Scientist: How does a small binder grip a site that pairs a strand's polar backbone with a partly greasy helical face? The target is an Lrp/AsnC family transcriptional regulator from Alicyclobacillaceae.

Target: MFDGLDGIDEVDLKIIKFLQEDGRMSYREIADQIGVAERTVRLRVSQLRSSGVLQIVGVVNPIKVGLKMIAAIQMAIAPEQLDSCIRTLNEMPEVRFVALTSGEYHLMVEVMSRSHEELGEFIQKRLNGIAGVQKTNVIMELKILKNQFRFVR

Starting minibinder: PEKVKPIAKRDKETGIVDMDIYDENGEYKQHFYMPFDSKEEFLKFLKILLAGYEYTLEYEEVN

Co-folded model of the target and the binder:
């Protein structure tokens, strides 16, 4: 979108575009497509990864591996407990996502479970036990209609 | 044991339960919006969720 933002140039953007589509695309193929040396691509990818701009991972469809209950949970937290609550949530493997939010609620958390029973136990035993939780809103994601990781065009 | 008041409505067409949970002082504590295949499945979930609490469910099937 923006030229030169955070030291990312046009070559970097082109590399990112290819790797967004296929994280296994060889550096040689990318270099051939862009018209640069393979060494240039290798160096740029290394820099993009070390700086945290680019992460190359396999993405799994959670429903197909049995994580059928995807819940978005909004949480209102007493101000004095917010930092400790965030630390506790970040340590929970059931919790995929934690965001600080504006509005009536202060945190947005995503939890993946295999069943209603597992979700209920997690909420009752783990989530409700966190000091400072004042109220929660548990929203089941009924169907994922779009889930793409394409940020650079 | 601590007492809470769950109030739930289930849409028969979608199976979605819309439930609010209040504490014994009438303070709003929790909301759920999620589907269940039957009332029985919902009641199993509720028993797990509210383990250790005393409660009387206010429940209605709609549509």
């Amino acid at each position: 979108m923006f030229d030169g933002l955070d030291g990312i140039d046009e070559v970097d953007l082109k590399i990112i575009k290819f790797l967004q589509e296929d994280g296994r695309m060889s550096y040689r193929e990318i270099a051939d497509q862009i018209g640069v040396a393979e060494r240039t691509v290798r160096l740029r990818v290394s820099q993009l990864r070390s700086s945290g701009v680019l992460q190359i991972v396999g993405v799994v469809n959670p429903i197909k591996v049995g994580l059928k209950m995807i819940a978005a949970i909004q949480m209102a937290i007493a101000p004095e407990q917010l930092d400790s609550c965030i630390r506790t949530l970040n340590e929970m493997p059931e919790v995929r996502f934690v965001a600080l939010t504006s509005g009536e609620y202060h945190l947005m958390v995503e939890v993946m479970s295999r069943s209603h029973e597992e979700l209920g136990e997690f909420i009752q035993k783990r989530l409700n036990g966190i000091a400072g939780v004042q109220k929660t809103n548990v929203i089941m994601e009924l169907k994922i209609l779009k889930n793409q990781f394409r940020f650079v065009r | 044991p601590e007492k809470v008041k769950p109030i739930a409505k289930r849409d028969k067409e979608t199976g979605i339960v819309d439930m609010d949970i209040y504490d014994e002082n009438g303070e709003y504590k929790q909301h759920f919006y999620m589907p269940f295949d039957s009332k029985e499945e919902f009641l199993k979930f509720l028993k797990i969720l509210l383990a250790g609490y005393e409660y009387t469910l206010e429940y209605e099937e709609v549509n």

Colleague: The binding effects here are predictions, with structures and outcomes alike computed rather than measured. The binder's third strand pairs with target Thr136, Val138 and Met140, while its helix lies against the target helix spanning His116 to Gln124. The binder has 63 residues, so higher numbers always belong to the target. Each mutant is compared with the parent, the best design so far.

Scientist: Binder Phe45, in the helix, rests on target His116 and Gly120. True or false: swapping phenylalanine 45 to isoleucine weakens binding.

Colleague: True, it is predicted to be far weaker. No reliable bound arrangement emerges. Glycine has no side chain, and a flat ring probably covers that bare patch better than branched isoleucine.

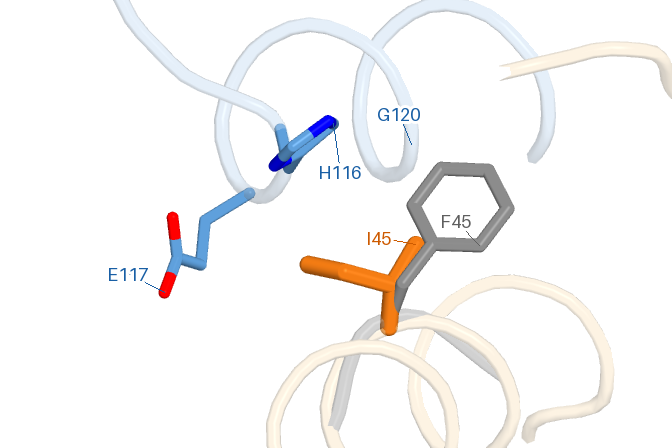
Phenylalanine 45 to isoleucine near His116 and Gly120, with the old side chain gray, the new one orange and target residues blue. Dashes in these pictures mark polar contacts in a single prediction; only those that persist from model to model count as bonds in the text.

Scientist: Leu49, one turn along, touches target Ile123. Identify the impact of leucine 49 to threonine.

Colleague: Predicted strength is about the same, so the parent stays. Threonine still reaches Ile123, and binder Ala51 now leans on Gln124. A smaller side chain apparently suffices.

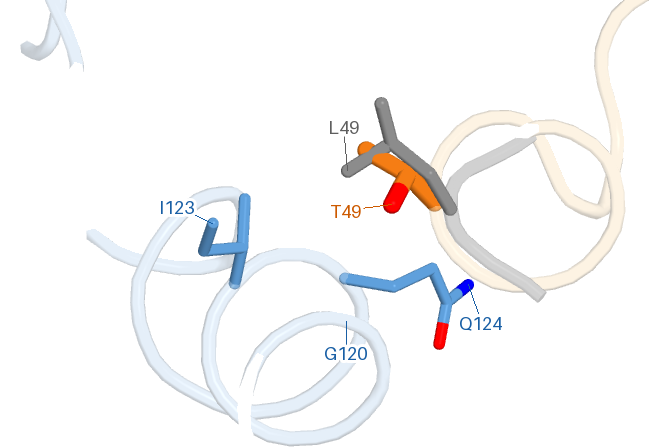
Leucine 49 to threonine near Ile123 and Gln124.

Scientist: Phe36, in the pairing strand, lies against target His116. I wonder whether phenylalanine 36 to lysine weakens binding.

Colleague: Yes, the prediction is much weaker, with no dependable docking. A flexible, charged chain likely cannot replace a ring against histidine.

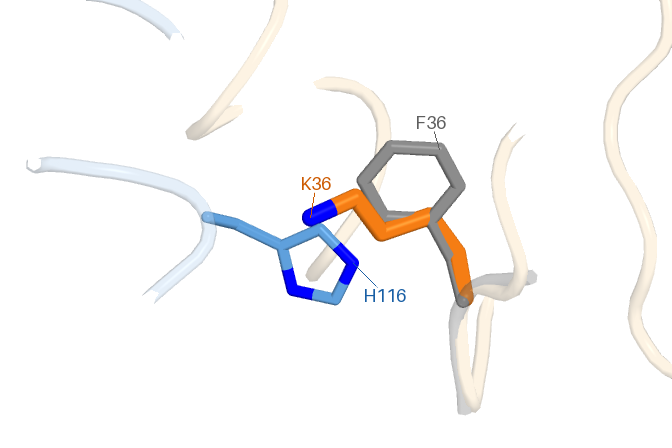
Phenylalanine 36 to lysine, laid onto the parent's pose beside His116.

Scientist: Met34, in that strand, contacts target His116, Leu119 and Met140. Is methionine 34 to tryptophan a gain or a loss?

Colleague: A large predicted loss, leaving the complex uncertain. Methionine can bend to fit among these residues, whereas rigid tryptophan may be too bulky.

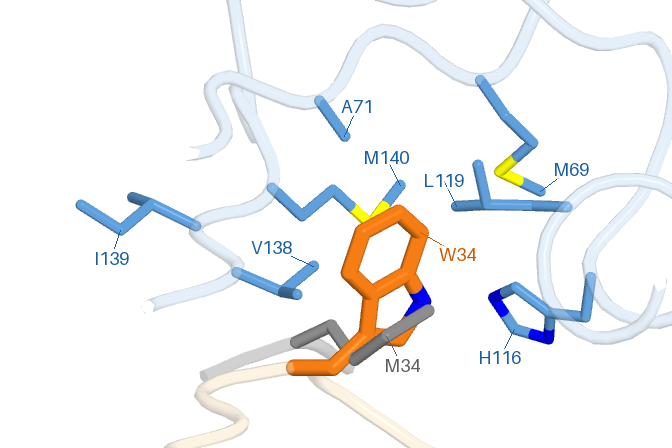
Methionine 34 to tryptophan among His116, Leu119 and Met140.

Scientist: Strand residue Gln30 hydrogen-bonds to target Thr136. True or false: glutamine 30 to serine weakens binding.

Colleague: False, it is predicted to bind more strongly, and this mutant becomes the parent. Serine keeps the bond, and binder Ala51 settles against Gln124. Perhaps the shorter side chain gives up less freedom on binding.

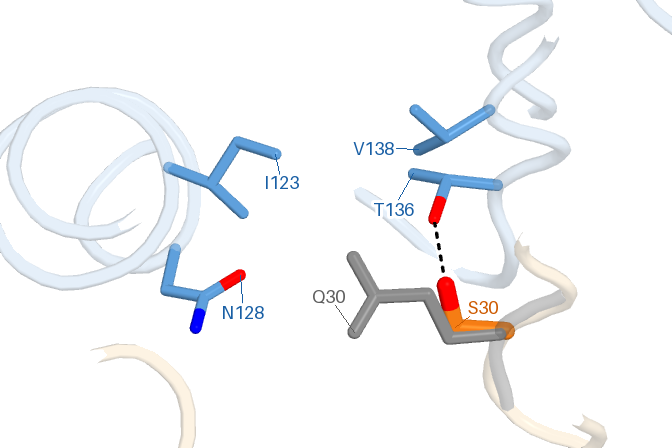
Glutamine 30 to serine near Thr136 and Val138.

Scientist: His31 pairs its backbone with target Thr136 and Val138, and both touches and hydrogen-bonds to Asn137. What does histidine 31 to isoleucine do?

Colleague: Predicted strength falls sharply, and the binder finds no convincing placement. Isoleucine suits strands, but its side chain cannot hydrogen-bond, so the polar match with Asn137 probably matters.

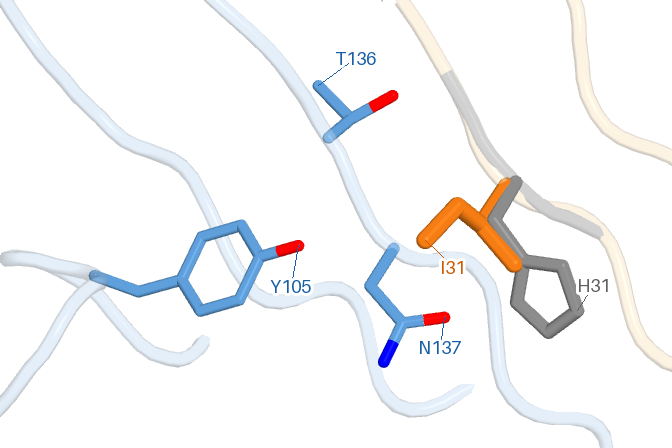
Histidine 31 to isoleucine near Tyr105 and Asn137.

Scientist: Back at Phe45, over target His116 and Gly120, does phenylalanine 45 to tyrosine make a weaker binder?

Colleague: Yes, weaker in the prediction. The ring keeps both contacts, but binder Met34 loses Leu119. The added hydroxyl may disturb the neighboring packing.

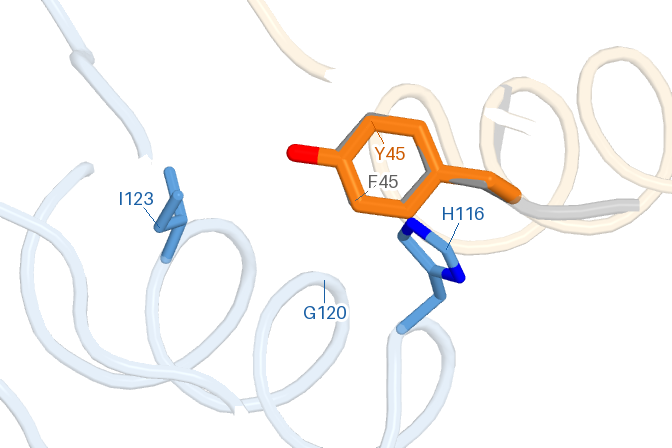
Phenylalanine 45 to tyrosine near His116, Gly120 and Ile123.

Scientist: And phenylalanine 45 to asparagine, against the same two residues: gain or loss?

Colleague: A heavy predicted loss, without a trustworthy pose. A small polar amide presumably leaves the patch poorly covered.

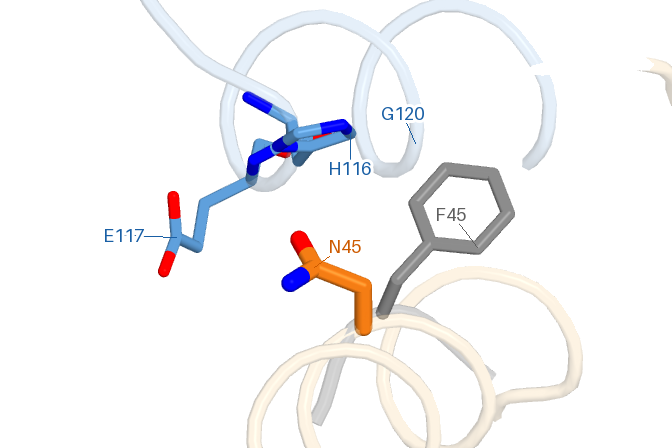
Phenylalanine 45 to asparagine near His116 and Gly120.

Scientist: Strand residue Phe32 sits against target Ile123 and Val138. True or false: phenylalanine 32 to tryptophan weakens binding.

Colleague: True, modelled binding is weaker. Both contacts persist, and binder Met34 regains a contact with His116, so the contacts don't explain it. The larger ring may fit awkwardly.

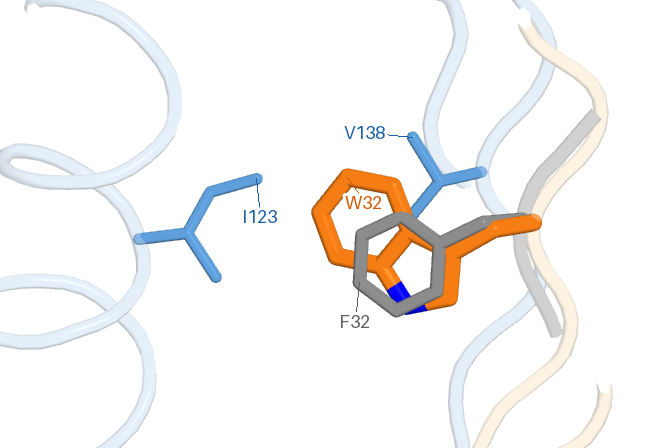
Phenylalanine 32 to tryptophan near Ile123 and Val138.

Scientist: In this parent, Met34 touches target Leu119 and Met140. Identify the impact of methionine 34 to tyrosine.

Colleague: Predicted binding drops steeply, and no clear complex forms. As with tryptophan, the space seems unsuited to a stiff aromatic ring.

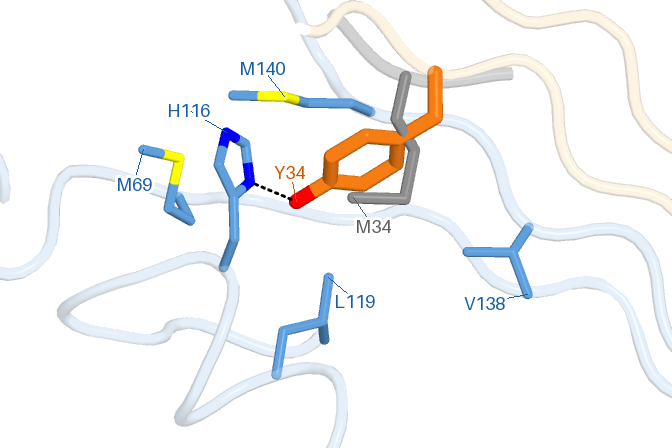
Methionine 34 to tyrosine near Leu119 and Met140.

Scientist: Helix residue Ile48 meets target Glu117, Gly120 and Glu121. I wonder whether isoleucine 48 to threonine weakens binding.

Colleague: Not weaker, just about equivalent in the prediction, so the parent stands. Threonine loses Glu117 but keeps the others, while binder Glu41 gains a hydrogen bond to His116. The acidic surroundings may tolerate a polar group.

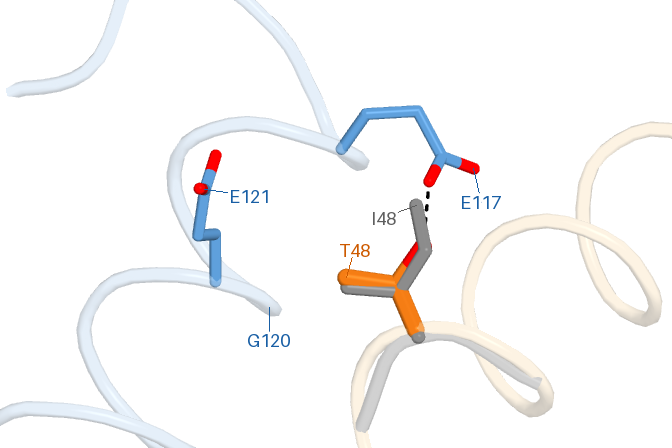
Isoleucine 48 to threonine near Glu117, Gly120 and Glu121.

Scientist: Strand residue Pro35 touches target Met140 and Leu142, and its backbone hydrogen-bonds to His116. Is proline 35 to lysine a gain or a loss?

Colleague: A predicted gain, giving a new parent that also carries Ser30. Lysine keeps all those contacts. Binder Glu41 bonds to His116, and Ser30 trades its Thr136 hydrogen bond for simple packing. Removing proline may relax the strand, while lysine's hydrocarbon stem supplies the greasy surface.

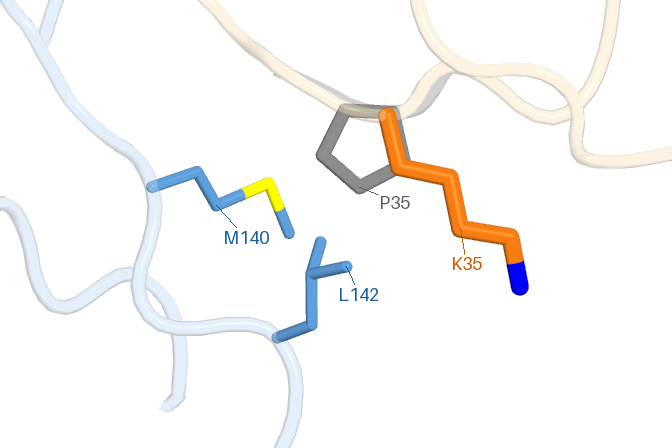
Proline 35 to lysine near Met140 and Leu142.

Scientist: Lys29 pairs with target Thr136, backbone to backbone. True or false: lysine 29 to phenylalanine weakens binding.

Colleague: True, it is expected to be weaker. The pairing survives and binder Ser30 returns to hydrogen bonding with Thr136, so the cause is unclear. The ring finds no new partner.

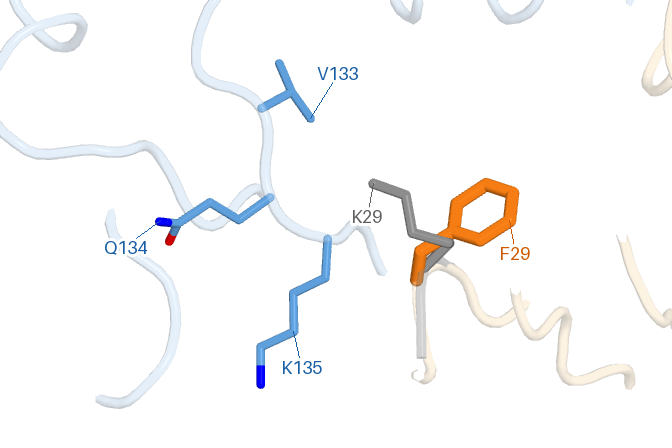
Lysine 29 to phenylalanine near Gln134 and Lys135.

Scientist: Phe32 still touches target Ile123 and Val138. What is the impact of phenylalanine 32 to tryptophan in the Lys35 parent?

Colleague: Computed strength decreases greatly. Tryptophan keeps both contacts and binder Met34 gains His116, but binder Lys35 loses Met140 and Lys44 loses Glu117. The extra bulk may shift the binder on the site.

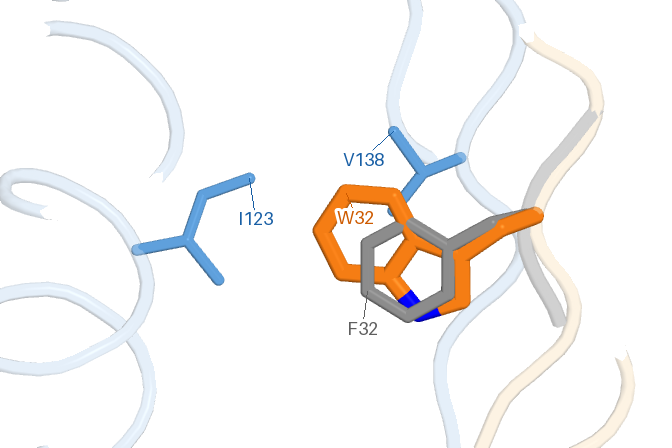
Phenylalanine 32 to tryptophan in the Lys35 parent, near Ile123 and Val138.

Scientist: Tyr33 pairs its backbone with target Val138 and Met140. Does tyrosine 33 to leucine make a weaker binder?

Colleague: Stronger, in fact, by prediction, so Leu33 joins Ser30 and Lys35 in the parent. The backbone bonds are unchanged, and no new contact accounts for the gain.

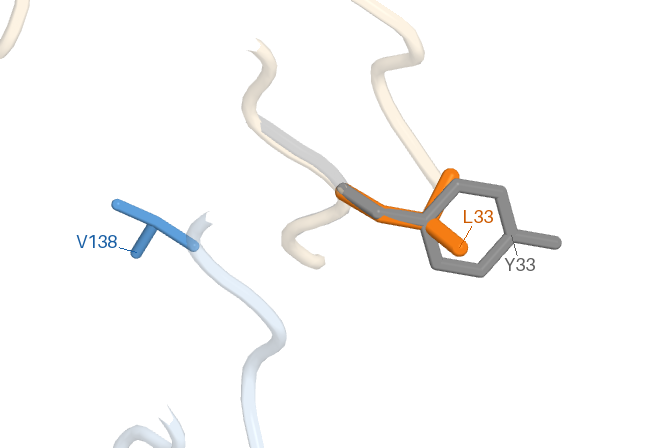
Tyrosine 33 to leucine near Val138.

Scientist: Phe36 still rests on target His116. Is phenylalanine 36 to glutamine a gain or a loss?

Colleague: A large predicted loss, with no credible binding mode. Neutral glutamine fares like lysine, which suggests that the missing ring matters more than charge.

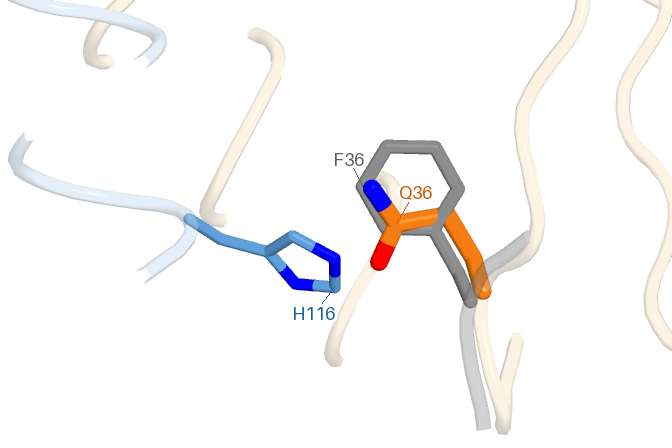
Phenylalanine 36 to glutamine beside His116.

Scientist: Phe45 still covers target His116 and Gly120. True or false: phenylalanine 45 to valine weakens binding.

Colleague: True, it is far weaker as modelled. Valine touches only His116. Binder Leu49 picks up Gly120 and Ser30 bonds to Thr136, but these evidently don't make up for the ring.

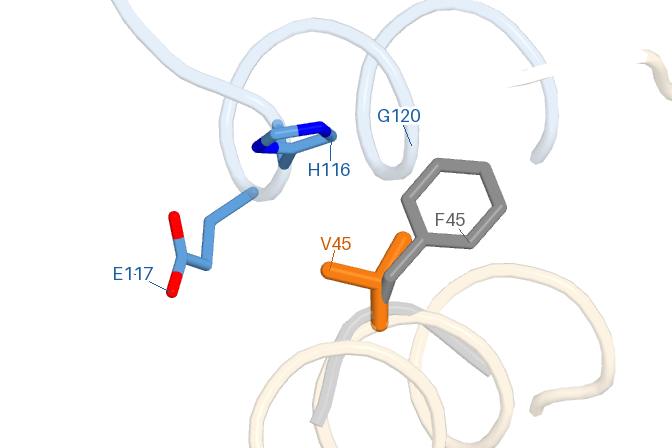
Phenylalanine 45 to valine near His116 and Gly120.

Scientist: At that same patch, identify the impact of phenylalanine 45 to leucine.

Colleague: Predicted strength decreases sharply. Leucine keeps His116 but misses Gly120, while binder Ser30 bonds to Thr136. Greasiness alone seems insufficient without the ring's reach and flatness.

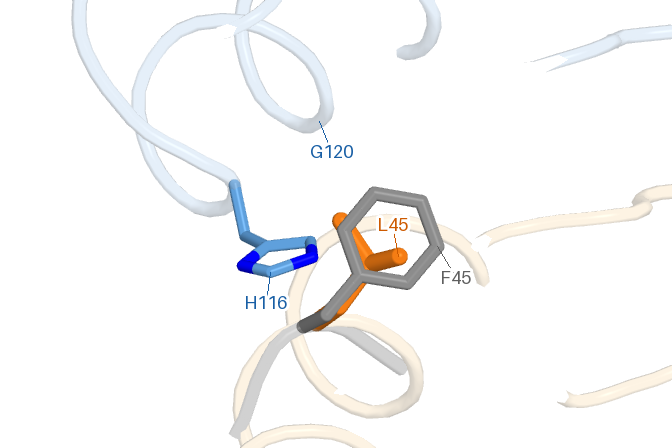
Phenylalanine 45 to leucine near His116 and Gly120.

Scientist: Which design is best overall?

Colleague: The one combining glutamine 30 to serine, proline 35 to lysine and tyrosine 33 to leucine. It is predicted to bind far better than the start, with a confidently modelled interface.

Final minibinder: PEKVKPIAKRDKETGIVDMDIYDENGEYKSHFLMKFDSKEEFLKFLKILLAGYEYTLEYEEVN

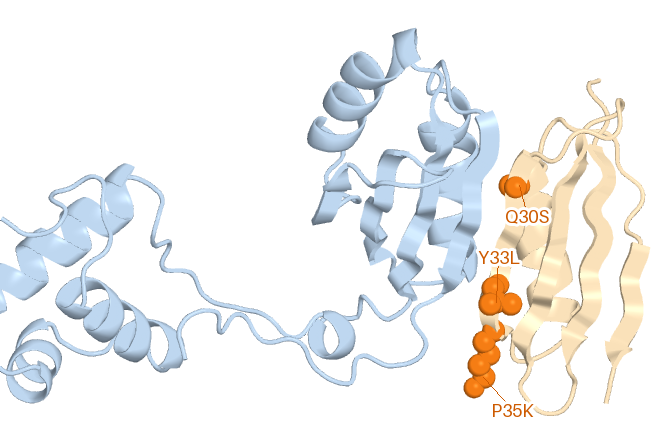
The final complex, with the target pale blue, the binder pale orange and side chains that differ from the start as orange spheres.

Scientist: So what does this target want from a binder?

Colleague: The predictions favor a strand paired with target Thr136, Val138 and Met140 through binder positions 29, 31 and 33, with side chains shaped to the neighboring helix. They favor phenylalanine at 45 over His116 and Gly120, at 36 against His116, and at 32 against Val138. Flexible Met34 suits Leu119 and Met140, and polar His31 suits Asn137. Along the strand, small Ser30, aliphatic Leu33 and long Lys35 are preferred to the starting residues, while helix positions 48 and 49 each tolerate threonine.

They argue against bulky rings at 34, tryptophan at 32, phenylalanine at 29, isoleucine at 31 and polar chains at 36. At 45, every replacement tried is predicted to weaken binding, with tyrosine, which keeps the ring, costing least.